Client: What surface of the target does this binder cover?

Consultant: The target is a bacterial thiamine ABC transporter ATP-binding protein. The binder, an 80-residue helical minibinder, lies across a hydrophobic patch of phenylalanine, methionine and proline side chains, bordered by polar and charged loops. The structures are computed, and so is every verdict on whether a change strengthens, weakens or preserves binding; nothing is measured.

Client: The target sequence is: MIEIKKLHIALDDWQLTADLSLAQGQFCALIGPSGAGKSTILNAIAGFLPIGPGQIRINGQDLAPLPPAARPVAMLFQEHNLFAHMSIADNVALGINPSLKLTVAEQGAVAEALDQVGLTDMGNRLPRALSGGQRQRASLARAMLRKKDVLLLDEPFAALGPALRKEMLALVADLSRQNGQTVIMVTHHPEDAKIASDITALVDEGHIAQCGRTDAVFASPCEALKRYLGL

The starting binder is: MDLFEFFLERYQDLSKKGKVTESERRKFQRALFQLNNLLAQLEEFDDDDDDDDDDERLLRLIRETINEIRRLFRRVRRRR

The predicted pose of the binder on its target:
Amino acid sequence: MIEIKKLHIALDDWQLTADLSLAQGQFCALIGPSGAGKSTILNAIAGFLPIGPGQIRINGQDLAPLPPAARPVAMLFQEHNLFAHMSIADNVALGINPSLKLTVAEQGAVAEALDQVGLTDMGNRLPRALSGGQRQRASLARAMLRKKDVLLLDEPFAALGPALRKEMLALVADLSRQNGQTVIMVTHHPEDAKIASDITALVDEGHIAQCGRTDAVFASPCEALKRYLGL
Amino acid sequence: MDLFEFFLERYQDLSKKGKVTESERRKFQRALFQLNNLLAQLEEFDDDDDDDDDDERLLRLIRETINEIRRLFRRVRRRR
Repeated sequence: MIEIKKLHIALDDWQLTADLSLAQGQFCALIGPSGAGKSTILNAIAGFLPIGPGQIRINGQDLAPLPPAARPVAMLFQEHNLFAHMSIADNVALGINPSLKLTVAEQGAVAEALDQVGLTDMGNRLPRALSGGQRQRASLARAMLRKKDVLLLDEPFAALGPALRKEMLALVADLSRQNGQTVIMVTHHPEDAKIASDITALVDEGHIAQCGRTDAVFASPCEALKRYLGL
Repeated sequence: MDLFEFFLERYQDLSKKGKVTESERRKFQRALFQLNNLLAQLEEFDDDDDDDDDDERLLRLIRETINEIRRLFRRVRRRR
């Protein structure tokens, strides 16, 4: 369960205020215009922006005193962060065993993670041998192996064509549900929210202008959402 | 204050002041997140099972990530 209560972040000449609650296992999409505050919310959860005491809690734990690595979050960035000198299997293995001395069981878990993201039998390749989209799938496999309570997605799969993006979003939604993970995804594509999310929040001009079940939000959009969608 | 905390605070200051582009933000955060995870994992594996190959590989990854962060700061500084 994620609780954002009276979050306030002041940047140079701009500010964000937000309230958001997610139950365990929910998939939330943050949508809205560029510069509206979507990434600011994600960055506050991840620990890249300082927050006040009690403004963000995960499973009752206040995040404010925690450095990024101590937070119960895994993160997938728009661009992959694979090490160019390591095989895909070794890159993914950093999610489960950073020594890279894997037991047989851990080797199997890496292979299974690669298979789940459609990289079957590609573990021996270097990142250079994969497409940008395939490298992003490897990053997802690594993030899923970390088995953190919360998964943060920063414009995932943006390099993929629409059909493959839809497939990967459905996969992430299915895998996160199987693992009981709570997900927050930042996207500028409203269709991503429709594919993957239970909850959609429109972030507009530094605040959450509408939030609710994804089907309800799109069935009865507020004025800010209508403008964002071009309706 | 360790090197990770120094980088994080410097990045946060630049980001709060609006001096980092969206593309640079993503690169900084990716590199910072990776560095912190590698450093945390190094501390967890400070036991008696010291294979020189394992230590050298992990330290190489840390150095590579540090160098990427330094390059990102230089890029922002040159634009100023």

Each candidate carries substitutions in the best binder so far, the parent sequence. Is the F45L, E64L candidate's binding stronger or weaker?

Consultant: Neither; it is predicted to be about equal. Binder Phe45 rests against target Pro98 and Ser99, while Leu45 finds no lasting partner. Binder Glu64 lies against target Phe83, while Leu64 only grazes target His85. Binder Gln12 also leaves target Pro50. These contacts appear dispensable, and the parent sequence stays.

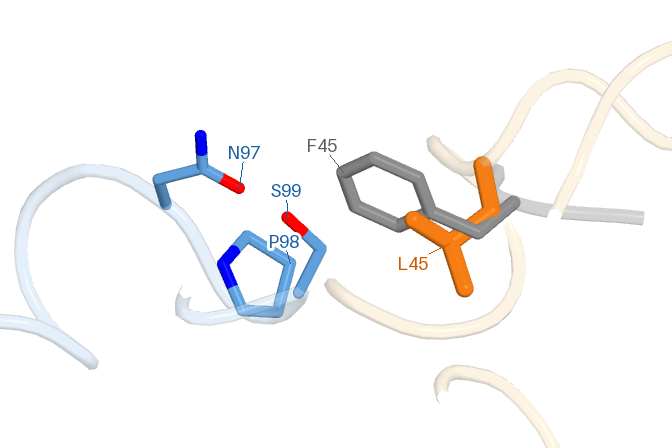
F45L is shown by target Asn97, Pro98 and Ser99, with the old side chain gray, the new one orange and target residues blue. These views use one predicted model apiece and draw its polar contacts as dashes; the text follows the consensus of the predictions, so the two can differ.

Client: Predict the consequence of E64F for target engagement.

Consultant: Probably no change in modelled engagement. The new ring meets target Phe83, as the glutamate does, and binder Arg25 loses its salt bridge to target Asp154. An aromatic pairing here seems to offer no net gain, and it is not kept.

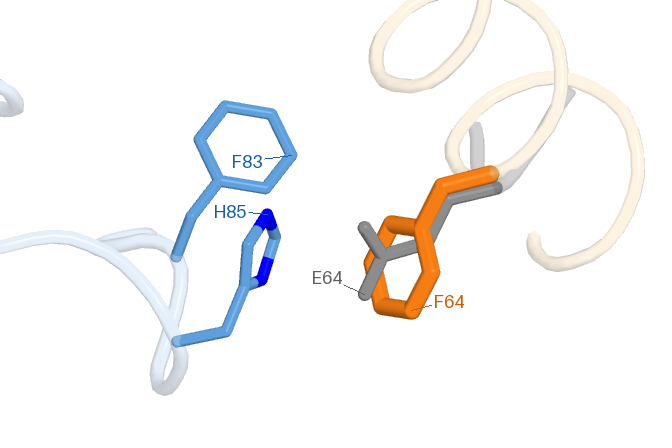
E64F is shown with target Phe83 and His85.

Client: True or false: L61F makes this a weaker binder.

Consultant: True, it is predicted to weaken. Leu61, on the binder's third helix, nestles among target Phe83, Met86 and Leu94. The candidate has no reliable bound structure, so I can only infer that a rigid, bulkier ring fits that spot poorly.

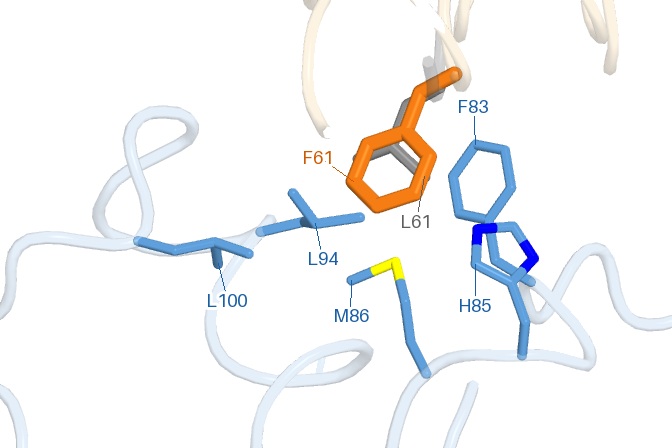
L61F is shown with target Phe83, His85, Met86, Leu94 and Leu100.

Client: Pick the word for Q34T's binding: stronger or weaker?

Consultant: Neither; the prediction is about equal, so the parent sequence stands. Binder Gln34, on the second helix, hydrogen-bonds to target Asn81 and leans on target Phe83. Threonine, with a hydroxyl and a methyl group, does both jobs.

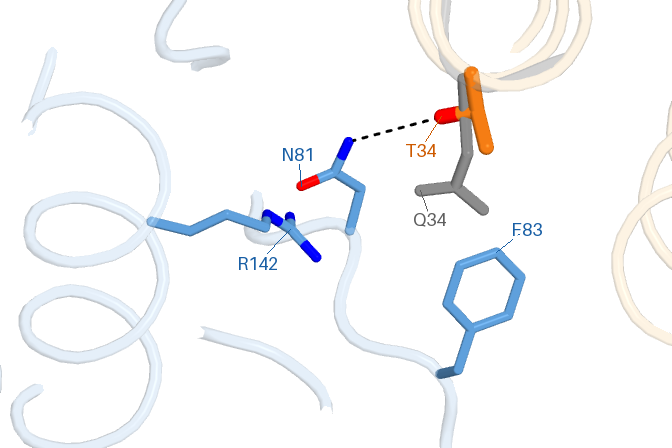
Q34T is shown with target Asn81, Phe83 and Arg142.

Client: What should L8Q do to engagement?

Consultant: Weaker engagement is expected. Leu8, on the binder's first helix, covers target Phe48. With glutamine, the binder cannot be placed with confidence. A polar amide is plausibly a poor substitute for leucine beside that aromatic ring.

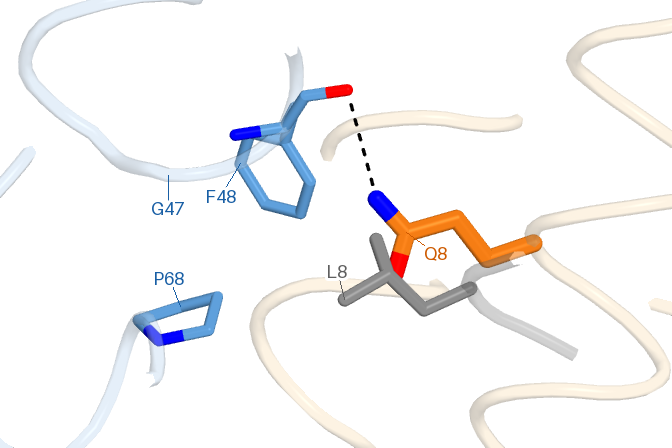
L8Q is shown with target Gly47, Phe48 and Pro68.

Client: True or false: Q34L weakens binding.

Consultant: True, as computed, and no trustworthy bound arrangement emerges. Glutamine and threonine both hydrogen-bond to target Asn81, which a leucine side chain cannot do. That suggests binder position 34 needs a polar group, even with target Phe83 alongside.

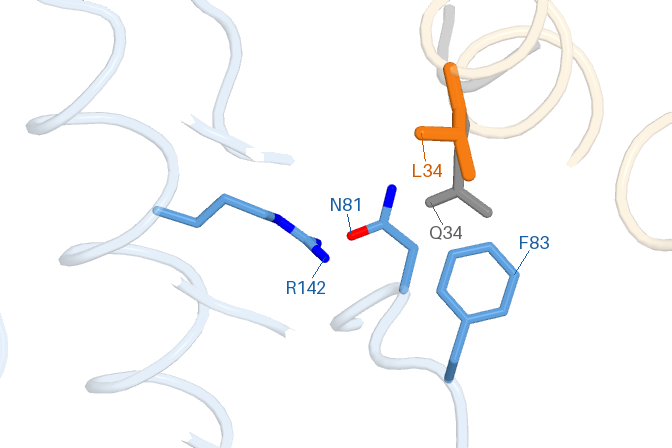
Q34L is shown with target Asn81, Phe83 and Arg142.

Client: Stronger or weaker with D54L?

Consultant: About equal, by prediction. Binder Asp54 forms a salt bridge with target Lys101; leucine gives that up and touches target Ser99. A new salt bridge between binder Arg57 and target Asp90 may compensate. The substitution is not kept.

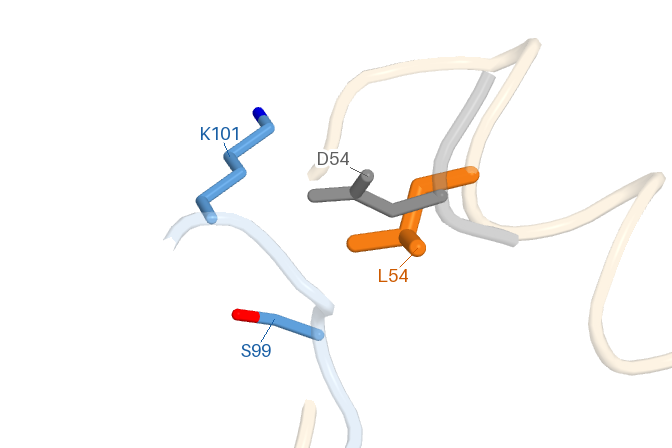
D54L is shown with target Ser99 and Lys101.

Client: Predict what Q29M means for engagement.

Consultant: No change is expected. Binder Gln29 hydrogen-bonds to target Asn43 and contacts target Phe48. Methionine loses the bond but spreads across target Asn43, Phe48, Met75 and Phe77, while binder Glu22 gains a hydrogen bond to target Ser39. It looks like an even trade, and glutamine stays.

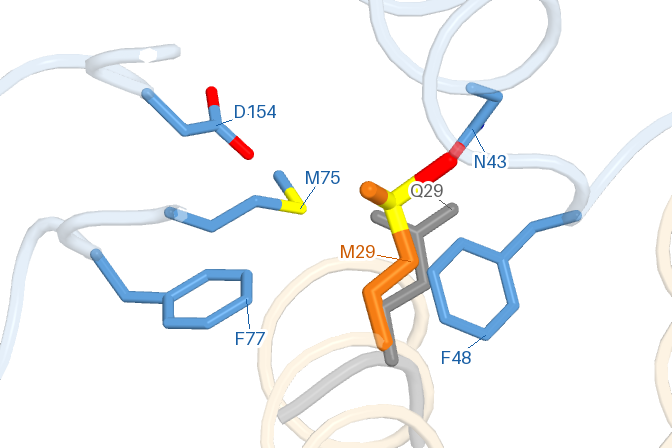
Q29M is shown with target Asn43, Phe48, Met75, Phe77 and Asp154.

Client: True or false: S15L with L61Q gives a weaker binder.

Consultant: False; predicted binding barely shifts. Binder Leu15 reaches target Leu49, where serine has no stable contact. Binder Gln61 keeps target Phe83 and Met86 but loses Leu94. Elsewhere, binder Tyr11 meets target Phe48, binder Asp49 pairs with target Lys101, and binder Arg30 loses some contact with target Glu79. Gains may offset losses. The parent sequence is still the starting one.

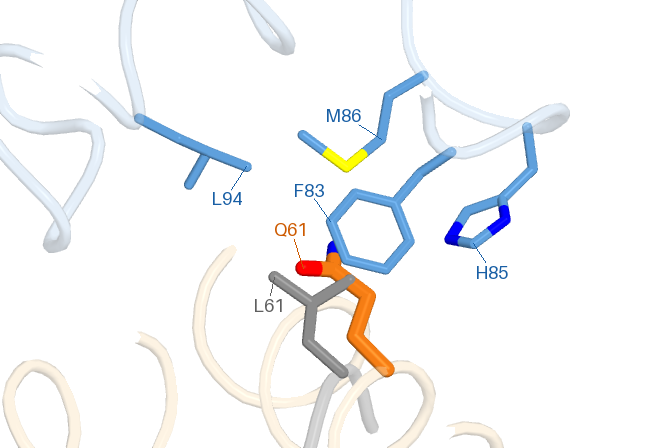
L61Q is shown with target Phe83, His85, Met86 and Leu94.

Client: Which word fits S15V with N37H: stronger or weaker?

Consultant: Stronger, by prediction, and this becomes the parent sequence. Binder Asn37 only brushes target Ala69 and Arg146, whereas the broader histidine ring settles against both. Binder Asn36 gains a hydrogen bond to the target Ala69 backbone, though binder Gln12 and Lys16 slip off target Pro50 and Leu11, respectively. Neither residue at binder position 15 makes steady contact here. Histidine is a plausible contributor, but no candidate separates the two substitutions.

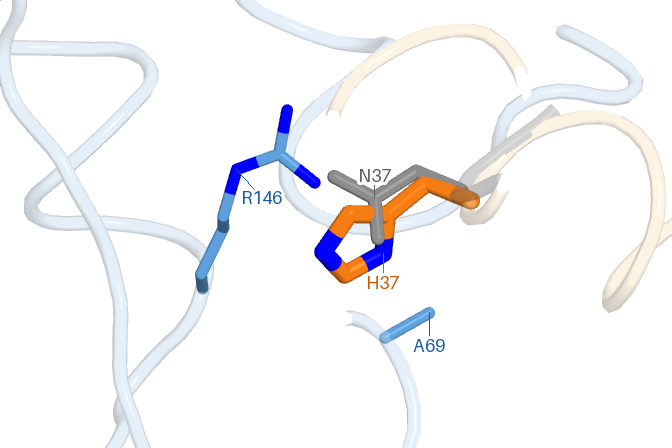
N37H is shown with target Ala69 and Arg146.

Client: What consequence does N36S have for engagement?

Consultant: Stronger engagement is predicted, and it is carried forward. Serine touches target Ala69 and hydrogen-bonds to its backbone just as asparagine does, so the local contacts don't explain the gain. Perhaps the shorter side chain lets the binder seat better: binder Gln12 and Phe45 regain target Pro50 and Pro98, respectively, and binder Lys16 recovers a backbone hydrogen bond with target Asp12.

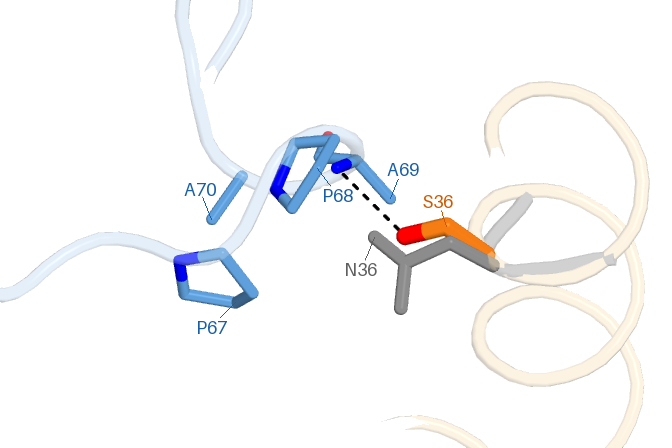
N36S is shown with target Pro67, Pro68, Ala69 and Ala70.

Client: True or false: A40G makes the binder weaker.

Consultant: True, in the model. Binder Ala40 skims target Ala69, and glycine loses even that. So small a contact explains little; glycine's flexibility may also destabilize the helix.

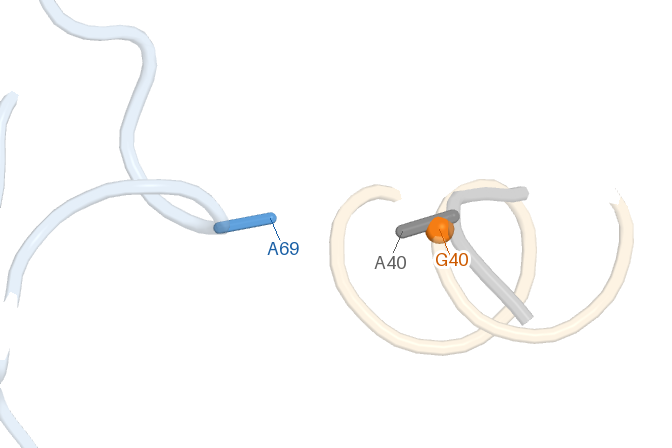
A40G is shown with target Ala69.

Client: K17Q together with E64K: stronger or weaker?

Consultant: Weaker, as predicted. Binder position 17 hardly reaches target Asp12 with either residue. Binder Glu64 only grazes target Phe83 and His85 in this parent sequence, while lysine lies against that histidine, and binder Arg25 gains a hydrogen bond to target Ser39. These contacts don't account for the decline, and neither substitution can be singled out.

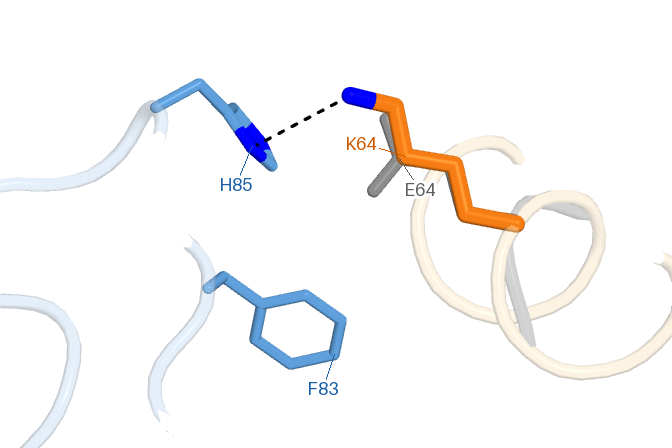
E64K is shown with target Phe83 and His85.

Client: Predict the effect of F33W on engagement.

Consultant: Stronger engagement is expected, and it joins the parent sequence. Binder Phe33 sits in the central hydrophobic patch, against target Phe48, Ala74, Met75 and Phe77. Tryptophan keeps these and extends to target Pro68 and Val73, so its larger ring probably fills the patch better. That apparently outweighs losing binder Leu8's contact with target Phe48, binder Arg30's hydrogen bond to the target His80 backbone, and binder Asp51's salt bridge to target Lys101.

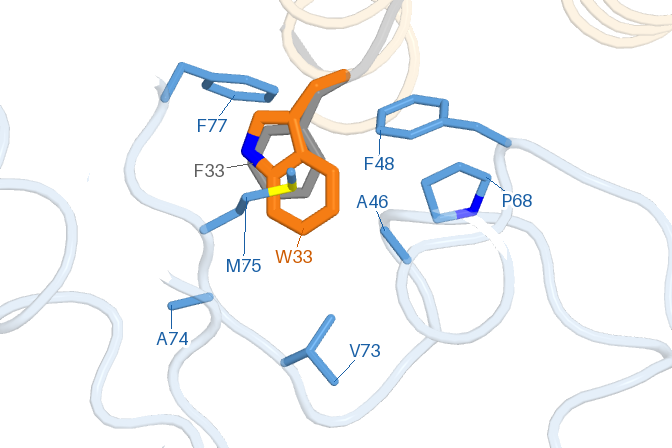
F33W is shown with target Ala46, Phe48, Pro68, Val73, Ala74, Met75 and Phe77.

Client: True or false: L8V plus L61A weakens the binder.

Consultant: True; predicted binding becomes far weaker. Binder Leu8, now only brushing target Gly47 and Phe48, loses touch as valine. Binder Ala61 keeps target Phe83 but falls short of Met86. Binder Arg30, Phe45 and Asp54 also lose packing, although binder Arg25, Leu32 and Asp51 gain contacts. Shortening both leucines may leave gaps at the interface or between the binder's helices; their shares of the loss are unknown.

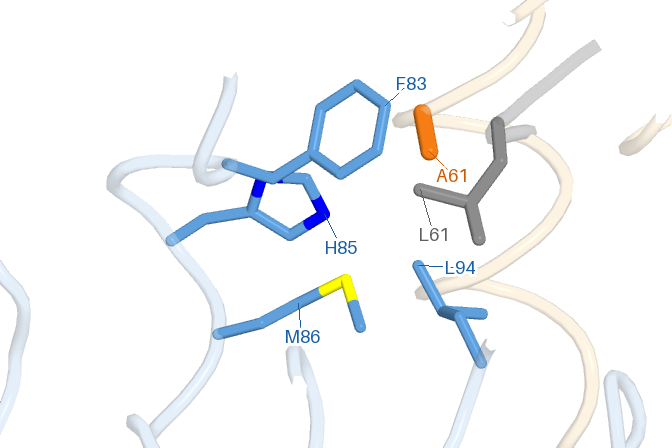
L61A is shown with target Phe83, His85, Met86 and Leu94.

Client: Pick the word for R30P with I66S: stronger or weaker?

Consultant: Stronger, as computed, and both enter the parent sequence. Binder Arg30 contacts target Phe77 and Asn81 and forms a salt bridge with target Glu79. Proline gives up Glu79, keeps the other two, and hydrogen-bonds to Asn81 through its backbone. Binder Leu8 returns to target Phe48 and binder Gln29 reaches target Phe77, while binder Phe45 leaves target Pro98. Binder position 66 has no lasting target contact either way. Proline usually strains a helix, but its compact ring may suit this spot. The credit still belongs to the pair.

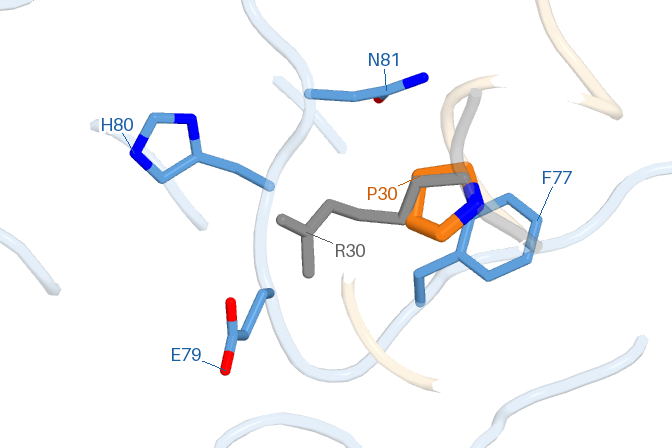
R30P is shown with target Phe77, Glu79, His80 and Asn81.

Client: What follows for engagement from D52E and R63K?

Consultant: Probably no change in computed engagement, and neither is kept. Both positions lie on the binder's third helix, without persistent target contact before or after, and both substitutions preserve charge.

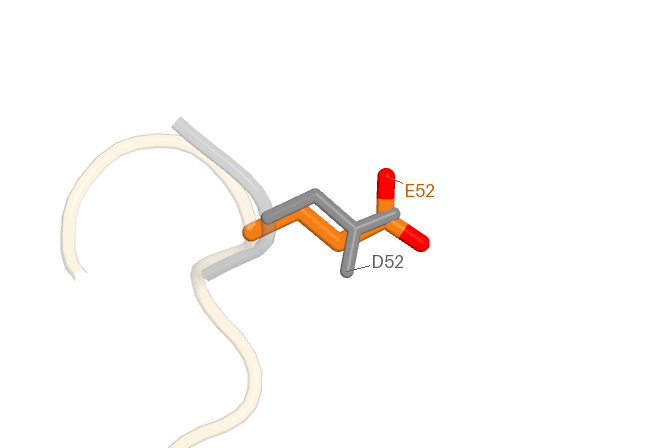
D52E is shown with no target residue near enough to draw.

Client: True or false: K16A with L58V makes a weaker binder.

Consultant: False; modelled binding hardly moves, and the parent sequence stays. Binder Lys16 bonds to target Asp12 backbone to backbone, which alanine also does. Binder Val58 sits against target Pro98, which leucine only skims, while binder Leu8 loses target Phe48.

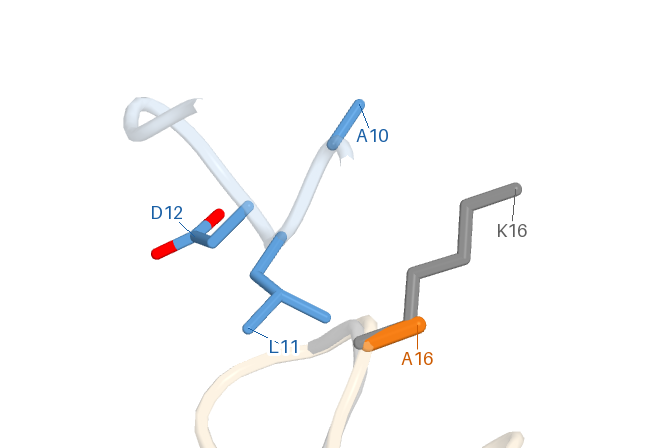
K16A is shown with target Ala10, Leu11 and Asp12.

Client: Which design is best overall?

Consultant: The one carrying S15V, R30P, F33W, N36S, H37 in place of asparagine (N37H) and I66S. It is predicted to bind far better than the start, with a confidently modelled interface. Its sequence is: MDLFEFFLERYQDLVKKGKVTESERRKFQPALWQLSHLLAQLEEFDDDDDDDDDDERLLRLIRETSNEIRRLFRRVRRRR

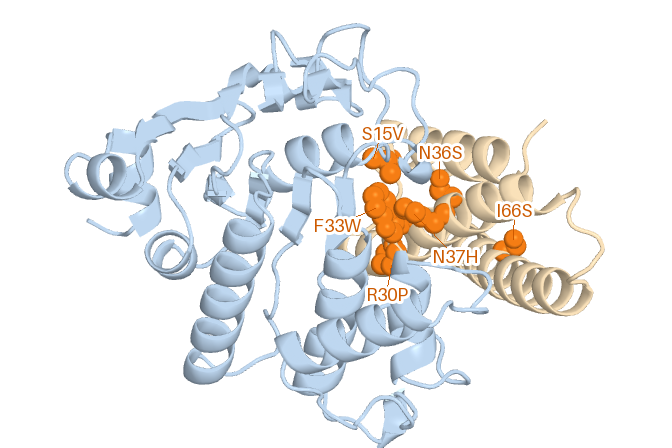
The whole final complex is shown with the target pale blue, the binder pale orange and the side chains that differ from the start as orange spheres.

Client: So what does this target want from a binder?

Consultant: The predictions favor an interface built around the binder's second helix. A large aromatic, Trp33, fills the patch around target Phe48, Met75 and Phe77, and a small hydrogen-bonding Ser36 sits by target Ala69. Binder position 34 does best as glutamine or threonine, although the final model shows only its contact with target Phe83. Binder His37 and Pro30 fit alongside, but each is supported only as part of a pair.

On the flanks, the predictions favor keeping binder Leu8 near target Phe48 and binder Leu61 against target Phe83 and Met86, though glutamine at 61 is tolerated alongside S15L. Binder Arg25, Arg26 and Lys27 complement target Asp154, Glu155 and Glu79, respectively, while binder Asp51 and Asp54 face target Lys101. More hydrophobic side chains at binder positions 29, 54 and 64 bring no predicted gain.

The binder changes to avoid, by these predictions, are glutamine at 8, leucine at 34, glycine at 40, phenylalanine at 61, the K17Q and E64K pair and, above all, shrinking Leu8 and Leu61 together.